Redesigning a minibinder against a cupin domain

The surface covered on this target, a Cupin type-2 domain-containing protein from Chloroflexota, was a patch of largely hydrophobic strands bordered by loops carrying histidines and other polar residues. The binder was a helical miniprotein of 94 residues. All structures and binding effects described here were computed, not measured.

Target sequence: MLSAQHKYSDEYRPLPAGLCWAQTETKEIEMRTTNLMENLEFHDGHPYAQPLYVDENGRVIRFMLKPGQMIAEHNAPSSPFYAVIIKGRGMFAGADGVEHEFGPRDILIFDKGENHTVRALDEPLIFAGFLHGVEGTRPDKIGGLLGDE

Starting binder: RKSRYISEEAYEELEEIVEEFFEAYEERDRRALRKALKRFRAFIKEYVDDESLLKAYDDFYEQFESGKYSSDKEKRANLKRHFNSAYGFVLYMM

Predicted complex (target, then binder):
């Protein structure tokens, strides 16, 4: 496999499907993965927002809603919110408060500070959400399900 | 409705609270858990102040105090699930 960095600097790249240069500290650079449809968890009384990965650069969250569950109007003052729907259908409203229906493979983008709402329809709604990191935060450990122990 | 400002120190405090919770969780230290959970409630009120989140958190805290999450493996896992969801919503709302 060749990447944009395939020229001749293998020291960093083989990449890592066959991560193999330098039997040394190469394990320090490893891909973190999860399947968004595996190990699903739901709360009975409210939506579940599960942190997957949190560091100084970004926040990755899996949202799992039972049918009919809602996230009331809110915003993120420090970041846009990027969402991609994995399973199910939901009503989402942005700043104008007008709900629209979305489903699998739809991506939604809310501006920094844009109020929005979420409501799962008649099946479980699973979506991934992404936010930028917060200026100056540098946790000692990477947070979330895929983070450090 | 003013725009909320969330400082670097607030994010550092959030991560301290999260570390405090998980350390107490692994040690099964109920007194330390209570301390972390109360600290997190104050944090949510100060920096997020979302009515629905505070209500859900207060329900969770009440169940924690009643002993719901204290005994077997499944009940302990539920404690972590509810805390993680609150943390996830805080991250989502900051």

The binder's fourth helix lay across the strands, with its Tyr92 among the target's aromatic residues and histidines. Its N-terminal loop and first helix met the loops around target Pro77 and Glu135. A script made each candidate by swapping residues in the template, meaning the best design up to that point.

1. Swapping binder Tyr92 to Asn and Met93 to Gln, both in helix 4, left predicted binding about the same, and the template stayed. Asn92 kept target Phe63 and a hydrogen bond to His74 but gave up Ile71, Phe81 and His116. Gln93 rested against target His74 as methionine had. New contacts, from binder Arg4 to target Asn75 and binder Phe89 to target Phe63, may have compensated.

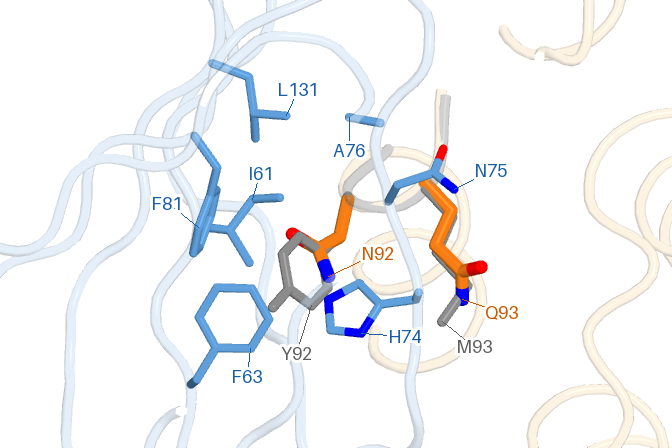
Tyr92 to Asn and Met93 to Gln near target Phe63, His74 and Phe81, with old side chains gray, new ones orange and target residues blue. These views use one predicted model apiece and draw its polar contacts as dashes; the text goes by what most predictions agree on, which may be fewer bonds.

2. Binder Glu15 to Ser, in helix 1, was expected to reduce affinity and was dropped. Glutamate had only grazed target Val54 and Pro139, and serine grazed Pro139 alone, which hardly explained the result. Elsewhere, binder Tyr11 traded its hydrogen bond to target Ser78 for one to the Asp55 backbone, so the effect may have been indirect.

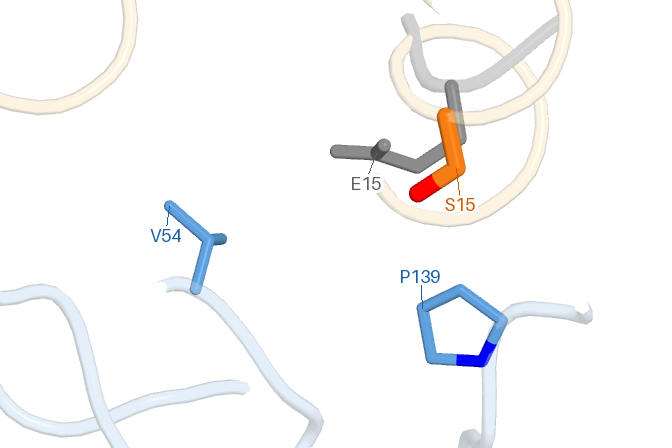
Glu15 to Ser, with target Val54 and Pro139.

3. Binder Glu8 to Lys was predicted to improve binding, and this candidate became the template. The helix 1 glutamate had lain against target Glu135 and Gly136, placing negative charges close together. Lysine leaned on target Gly136 and Thr137 instead, and binder Glu12 also reached that threonine. Relief of charge repulsion was the likeliest reason.

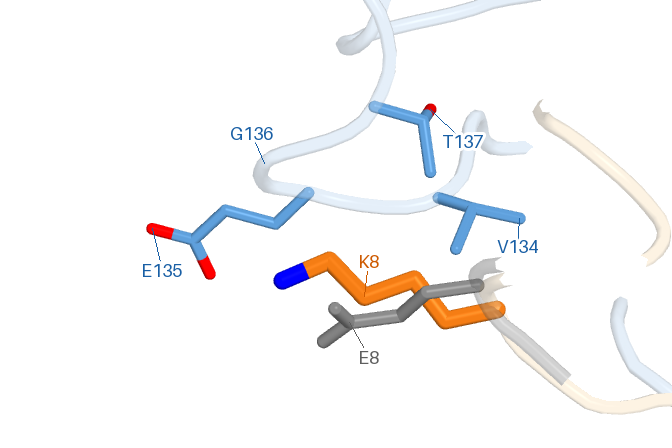
Glu8 to Lys beside target Val134 through Thr137.

4. Together, binder Glu15 to Met and Leu91 to Phe were expected to hurt badly, and neither was kept. Leu91, in helix 4, had nestled against target Pro51, Val54 and Arg59, with its backbone hydrogen-bonded to that arginine. The candidate could not be placed reliably on the target. A phenyl ring may have been too bulky there, but the swaps were not separated.

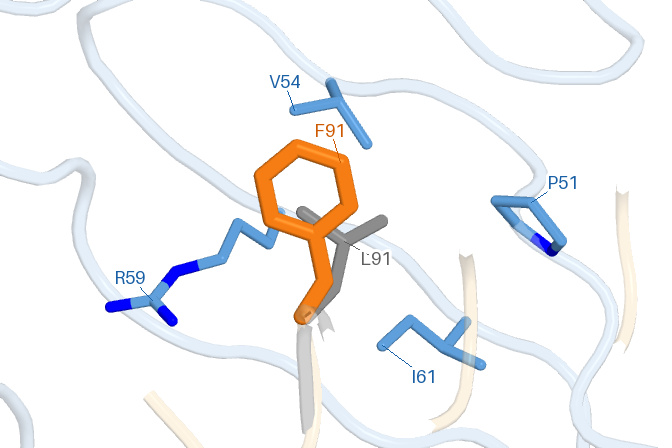
Leu91 to Phe among target Pro51, Val54, Arg59 and Ile61.

5. Binder Glu12 to Arg with Asp50 to His was expected to enhance affinity, and both entered the template. In helix 1, Arg12 kept the contact with target Thr137 and added a hydrogen bond to the Gly136 backbone. Loop residue Asp50 had scarcely reached target Glu73, whereas histidine hydrogen-bonded to the backbone of Ala72 and Glu73 and lay against Ala72 and His74. Either swap could have contributed, since each replaced an acid near an acidic target loop with a hydrogen-bond donor.

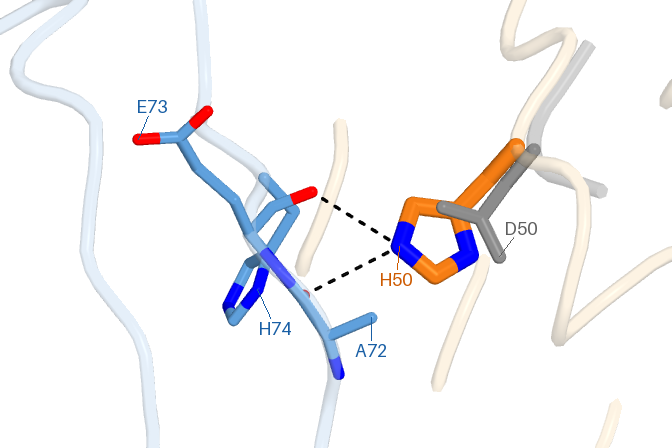
Asp50 to His alongside target Ala72, Glu73 and His74.

6. In helix 4, binder Ser85 to Met plus Met93 to Ile was predicted to impair binding severely, so the pair was discarded. Met85 stayed against target Tyr48 and reached His43 and His46, but lacked serine's hydrogen bond to the Ala49 backbone. Ile93 still touched target His74, while binder His50 lost its bond to target Ala72. The missing hydroxyl, the added branching or both may have been responsible.

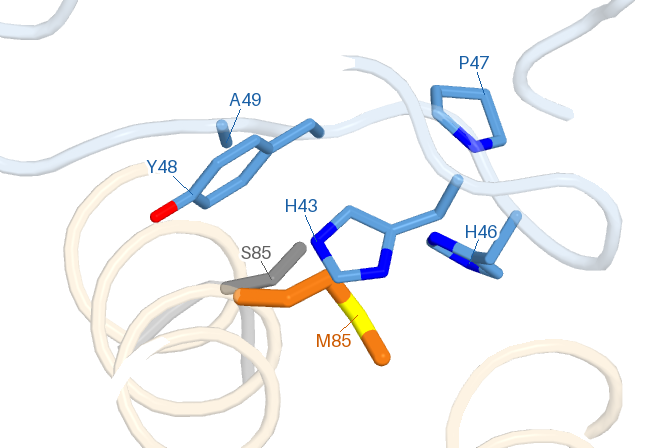
Ser85 to Met, with target His43, His46, Tyr48 and Ala49.

7. Trimming binder Tyr11 to Ala made little difference to predicted affinity, and the template kept tyrosine. This helix 1 residue had hydrogen-bonded to target Ser78 and touched Val134 and Thr137; alanine met Val134 and Gly136. Binder Lys8 exchanged its earlier contacts for others, including a salt bridge with target Glu135, which perhaps offset the missing ring.

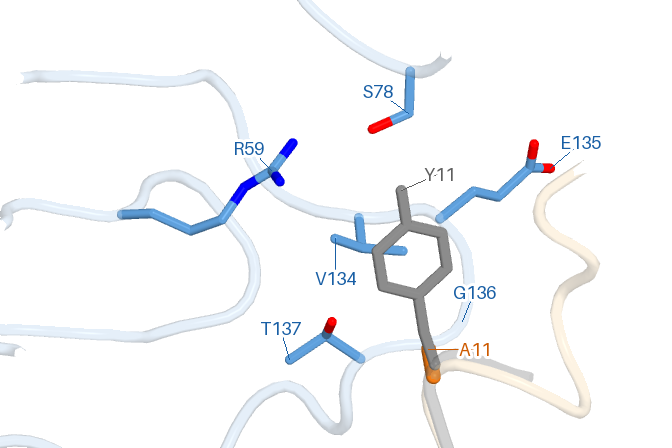
Tyr11 to Ala near target Ser78, Val134, Gly136 and Thr137.

8. Binder Arg4 to Phe, in the N-terminal loop, was expected to hurt and was set aside. Arginine had hydrogen-bonded to the side chain and backbone of target Asn75 while lying along Pro77. Phenylalanine only brushed that proline. Its ring offered no comparable donors, which probably accounted for the decline.

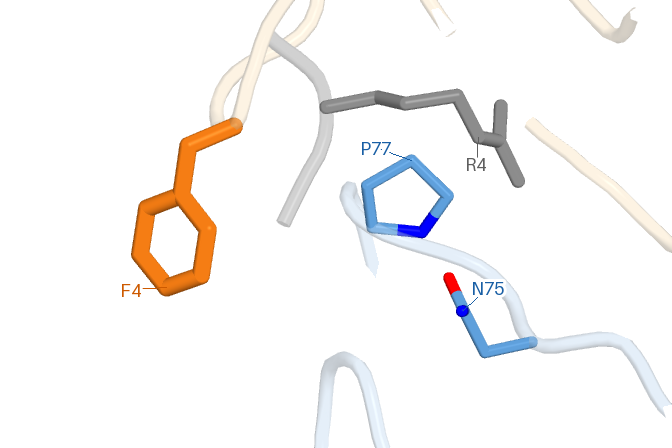
Arg4 to Phe beside target Asn75 and Pro77.

9. With binder Arg12 to Leu, predicted binding was essentially unchanged, and the template retained arginine. Leucine preserved the contact with target Thr137 but not the hydrogen bond to the Gly136 backbone. That bond therefore looked dispensable, hinting that binder His50 mattered more in candidate 5, although it was never introduced alone.

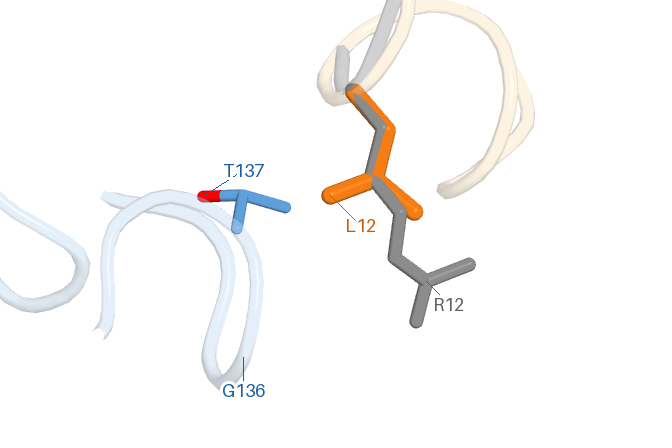
Arg12 to Leu next to target Gly136 and Thr137.

10. Combining binder Ala56 to Glu with Ser85 to Met was expected to reduce affinity sharply, and the candidate was rejected. Position 56, in helix 3, touched target His46 before and after. Met85 lay against target His46 and Tyr48, again without the bond to Ala49. Suspicion fell on the methionine shared with candidate 6, though the new glutamate could also have carried a cost.

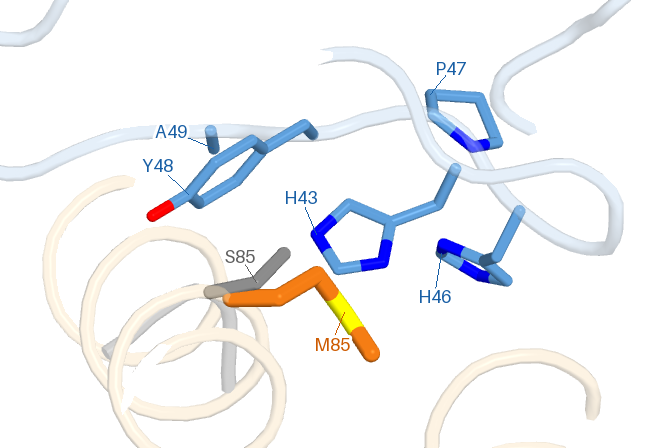
Ser85 to Met near target His46, Tyr48 and Ala49.

11. On its own, binder His82 to Leu was predicted to impair binding greatly, so histidine stayed. It had rested against target His43 from helix 4, whereas leucine found no lasting partner. Binder Arg4 and Ile6 also slipped off target Pro77, suggesting that the histidine helped seat the binder as a whole.

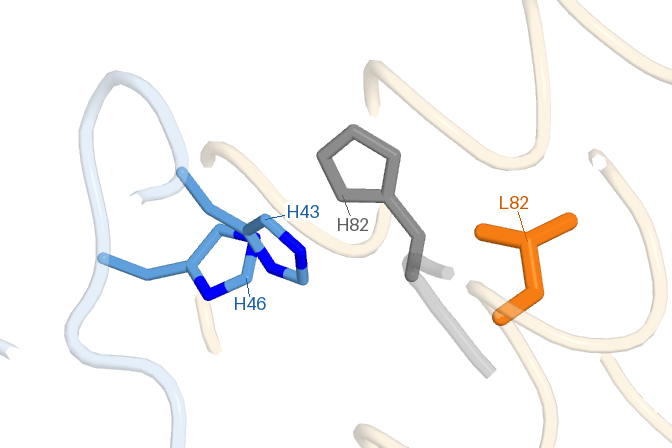
His82 to Leu, with target His43 and His46.

12. Binder Arg12 to Glu with Ser85 to Met was expected to hurt, and neither swap carried forward. Glu12 kept target Thr137 but lost the bond to Gly136. Met85 once more gave up the bond to target Ala49 while reaching His43 and His46. Binder His82 lost its own contact with target His43, so the longer side chain may have crowded it out.

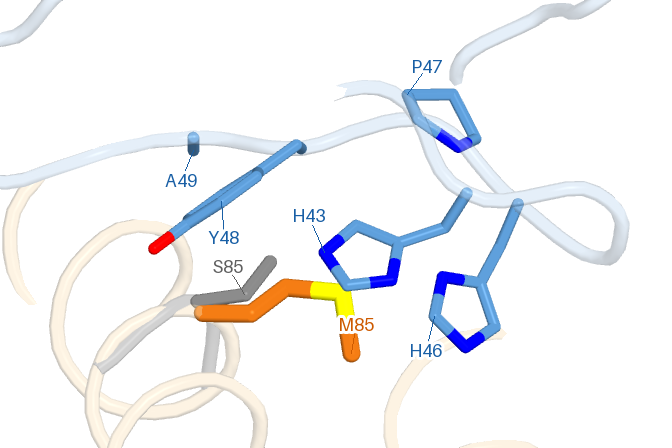
Ser85 to Met beside target His43 and His46 through Ala49.

13. Changing binder Lys2 to Tyr had no appreciable effect on predicted binding, and the template was left alone. Neither side chain made a persistent contact with the target, consistent with this end of the N-terminal loop lying outside the interface.

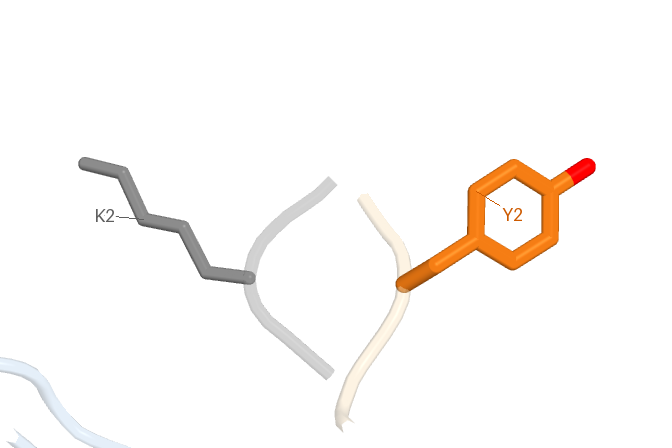
Lys2 to Tyr, with the old binder overlaid on the new pose and no target residue near enough to draw.

14. Binder Tyr11 to Leu was expected to reduce affinity and was not adopted. Like alanine, leucine touched target Val134 and Gly136 and lacked the bond to Ser78, so losing that bond could not by itself explain the outcome. Here binder Ile6 also left target Pro77, and binder Arg4 lost its bond to the target Asn75 backbone. Leucine's shape may have unsettled the neighboring binder loop.

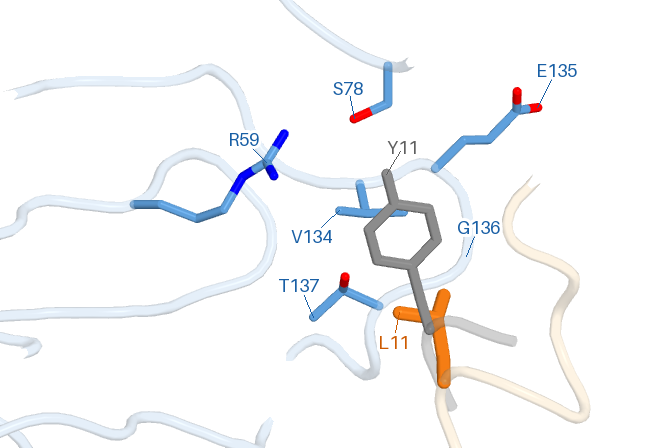
Tyr11 to Leu among target Ser78, Val134, Gly136 and Thr137.

15. Binder Arg4 to Glu together with Tyr92 to Asp was predicted to impair binding heavily, and both were discarded. The binder took a different pose, with Glu4 leaving target Asn75 and Pro77 to skim Arg138 and Pro139. Asp92 still hydrogen-bonded to target His74 and His116 but exchanged Phe63, Ile71 and Phe81 for Asn75, Ala76 and Leu131. Losing arginine's donors and placing a charge in partly hydrophobic surroundings were both plausible costs.

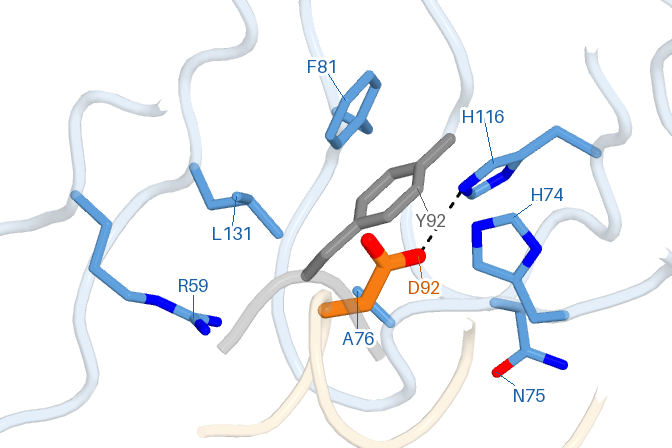
Tyr92 to Asp, with target Arg59, His74, Phe81, His116 and Leu131.

16. The single swap of binder Met93 to Thr was expected to hurt a great deal, and methionine remained. Both residues touched target His74, so the direct contact explained little. Binder His50 and Lys8 lost their bonds to the backbone of target Ala72 and Glu135, respectively. Because glutamine had been tolerated in candidate 1, threonine's short, branched shape seemed a likelier problem than polarity.

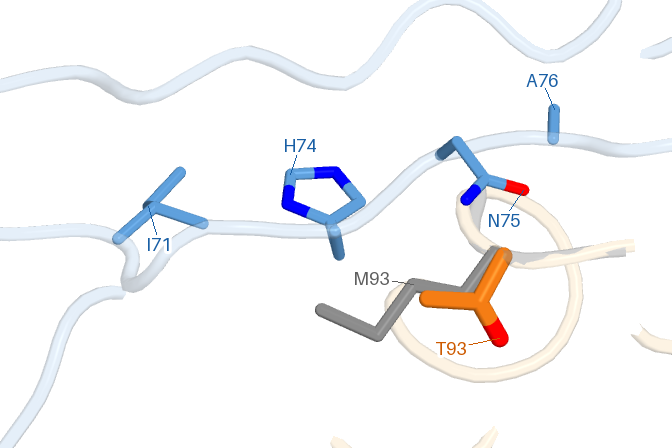
Met93 to Thr near target Ile71, His74, Asn75 and Ala76.

17. Pairing binder Phe89 to Tyr with Met93 to Leu was expected to reduce affinity steeply, leaving the template as it was. Tyr89, in helix 4, kept target Pro47, Ala49 and Ile71 but lost Tyr48. Leu93 still met target His74, yet binder His50 lost its bond to target Ala72, as with the other branched replacements. Either that branching or the added hydroxyl in a nonpolar spot could have been at fault.

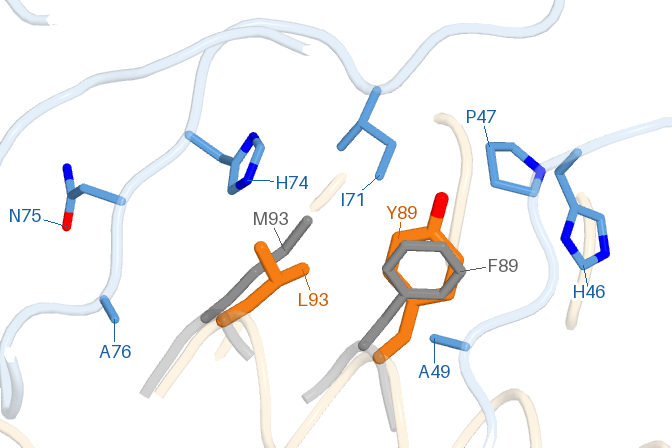
Phe89 to Tyr and Met93 to Leu, with target Pro47, Ala49, Ile71 and His74.

18. In helix 1, binder Glu15 to Lys and Phe22 to Met were predicted to impair binding drastically and were dropped. In this template, Glu15 formed a salt bridge with target Arg138, and Phe22 lay against target Glu149. Neither replacement held a stable contact. Reversing the charge beside an arginine was a reasonable suspect, though its effect could not be separated from removing the ring.

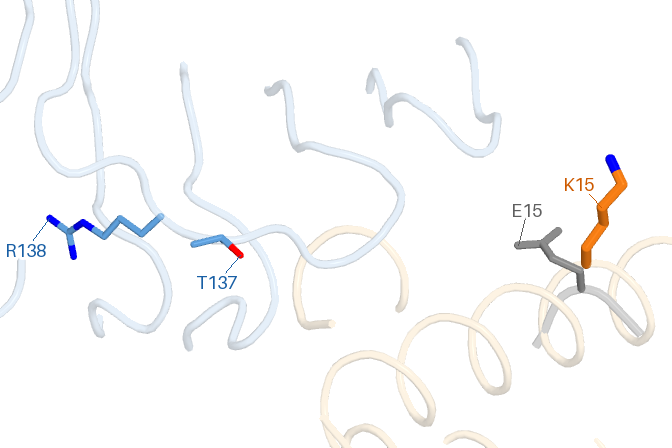
Glu15 to Lys beside target Thr137 and Arg138.

The best design overall was candidate 5, carrying Glu8 to Lys, Glu12 to Arg and Asp50 to His. It was predicted to bind better than the starting design, and its interface was modelled with confidence.

Final binder: RKSRYISKEAYRELEEIVEEFFEAYEERDRRALRKALKRFRAFIKEYVDHESLLKAYDDFYEQFESGKYSSDKEKRANLKRHFNSAYGFVLYMM

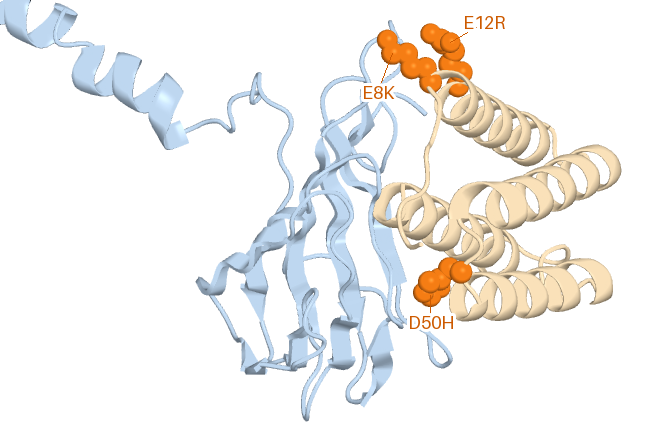
The whole final complex, with the target pale blue, the binder pale orange and side chains that differ from the start as orange spheres.

The predictions favored keeping helix 4 as the core of the interface. That meant binder His82 against target His43, a small hydrogen-bonding residue at 85 for the target Ala49 backbone, and a long, unbranched side chain at 93 beside target His74. Binder Phe89 and Leu91 covered the hydrophobic strands, though they, like Ser85, were changed only in paired swaps. Binder Tyr92 looked less strict than its extensive contacts suggested, since asparagine was tolerated alongside Gln93.

Around that core, the predictions favored hydrogen-bond donors and compatible charges: binder Arg4 at target Asn75, Lys8 near target Glu135, His50 along the target Ala72 and Glu73 backbone, and Glu15 facing target Arg138. Binder positions 2 and 12 allowed some variation, and position 11 accepted tyrosine or alanine. The clearest things to avoid were Phe4, Leu11, Ser15 and especially Leu82 and Thr93, each predicted to hurt alone, along with Met85, which was predicted to hurt in every pairing tried.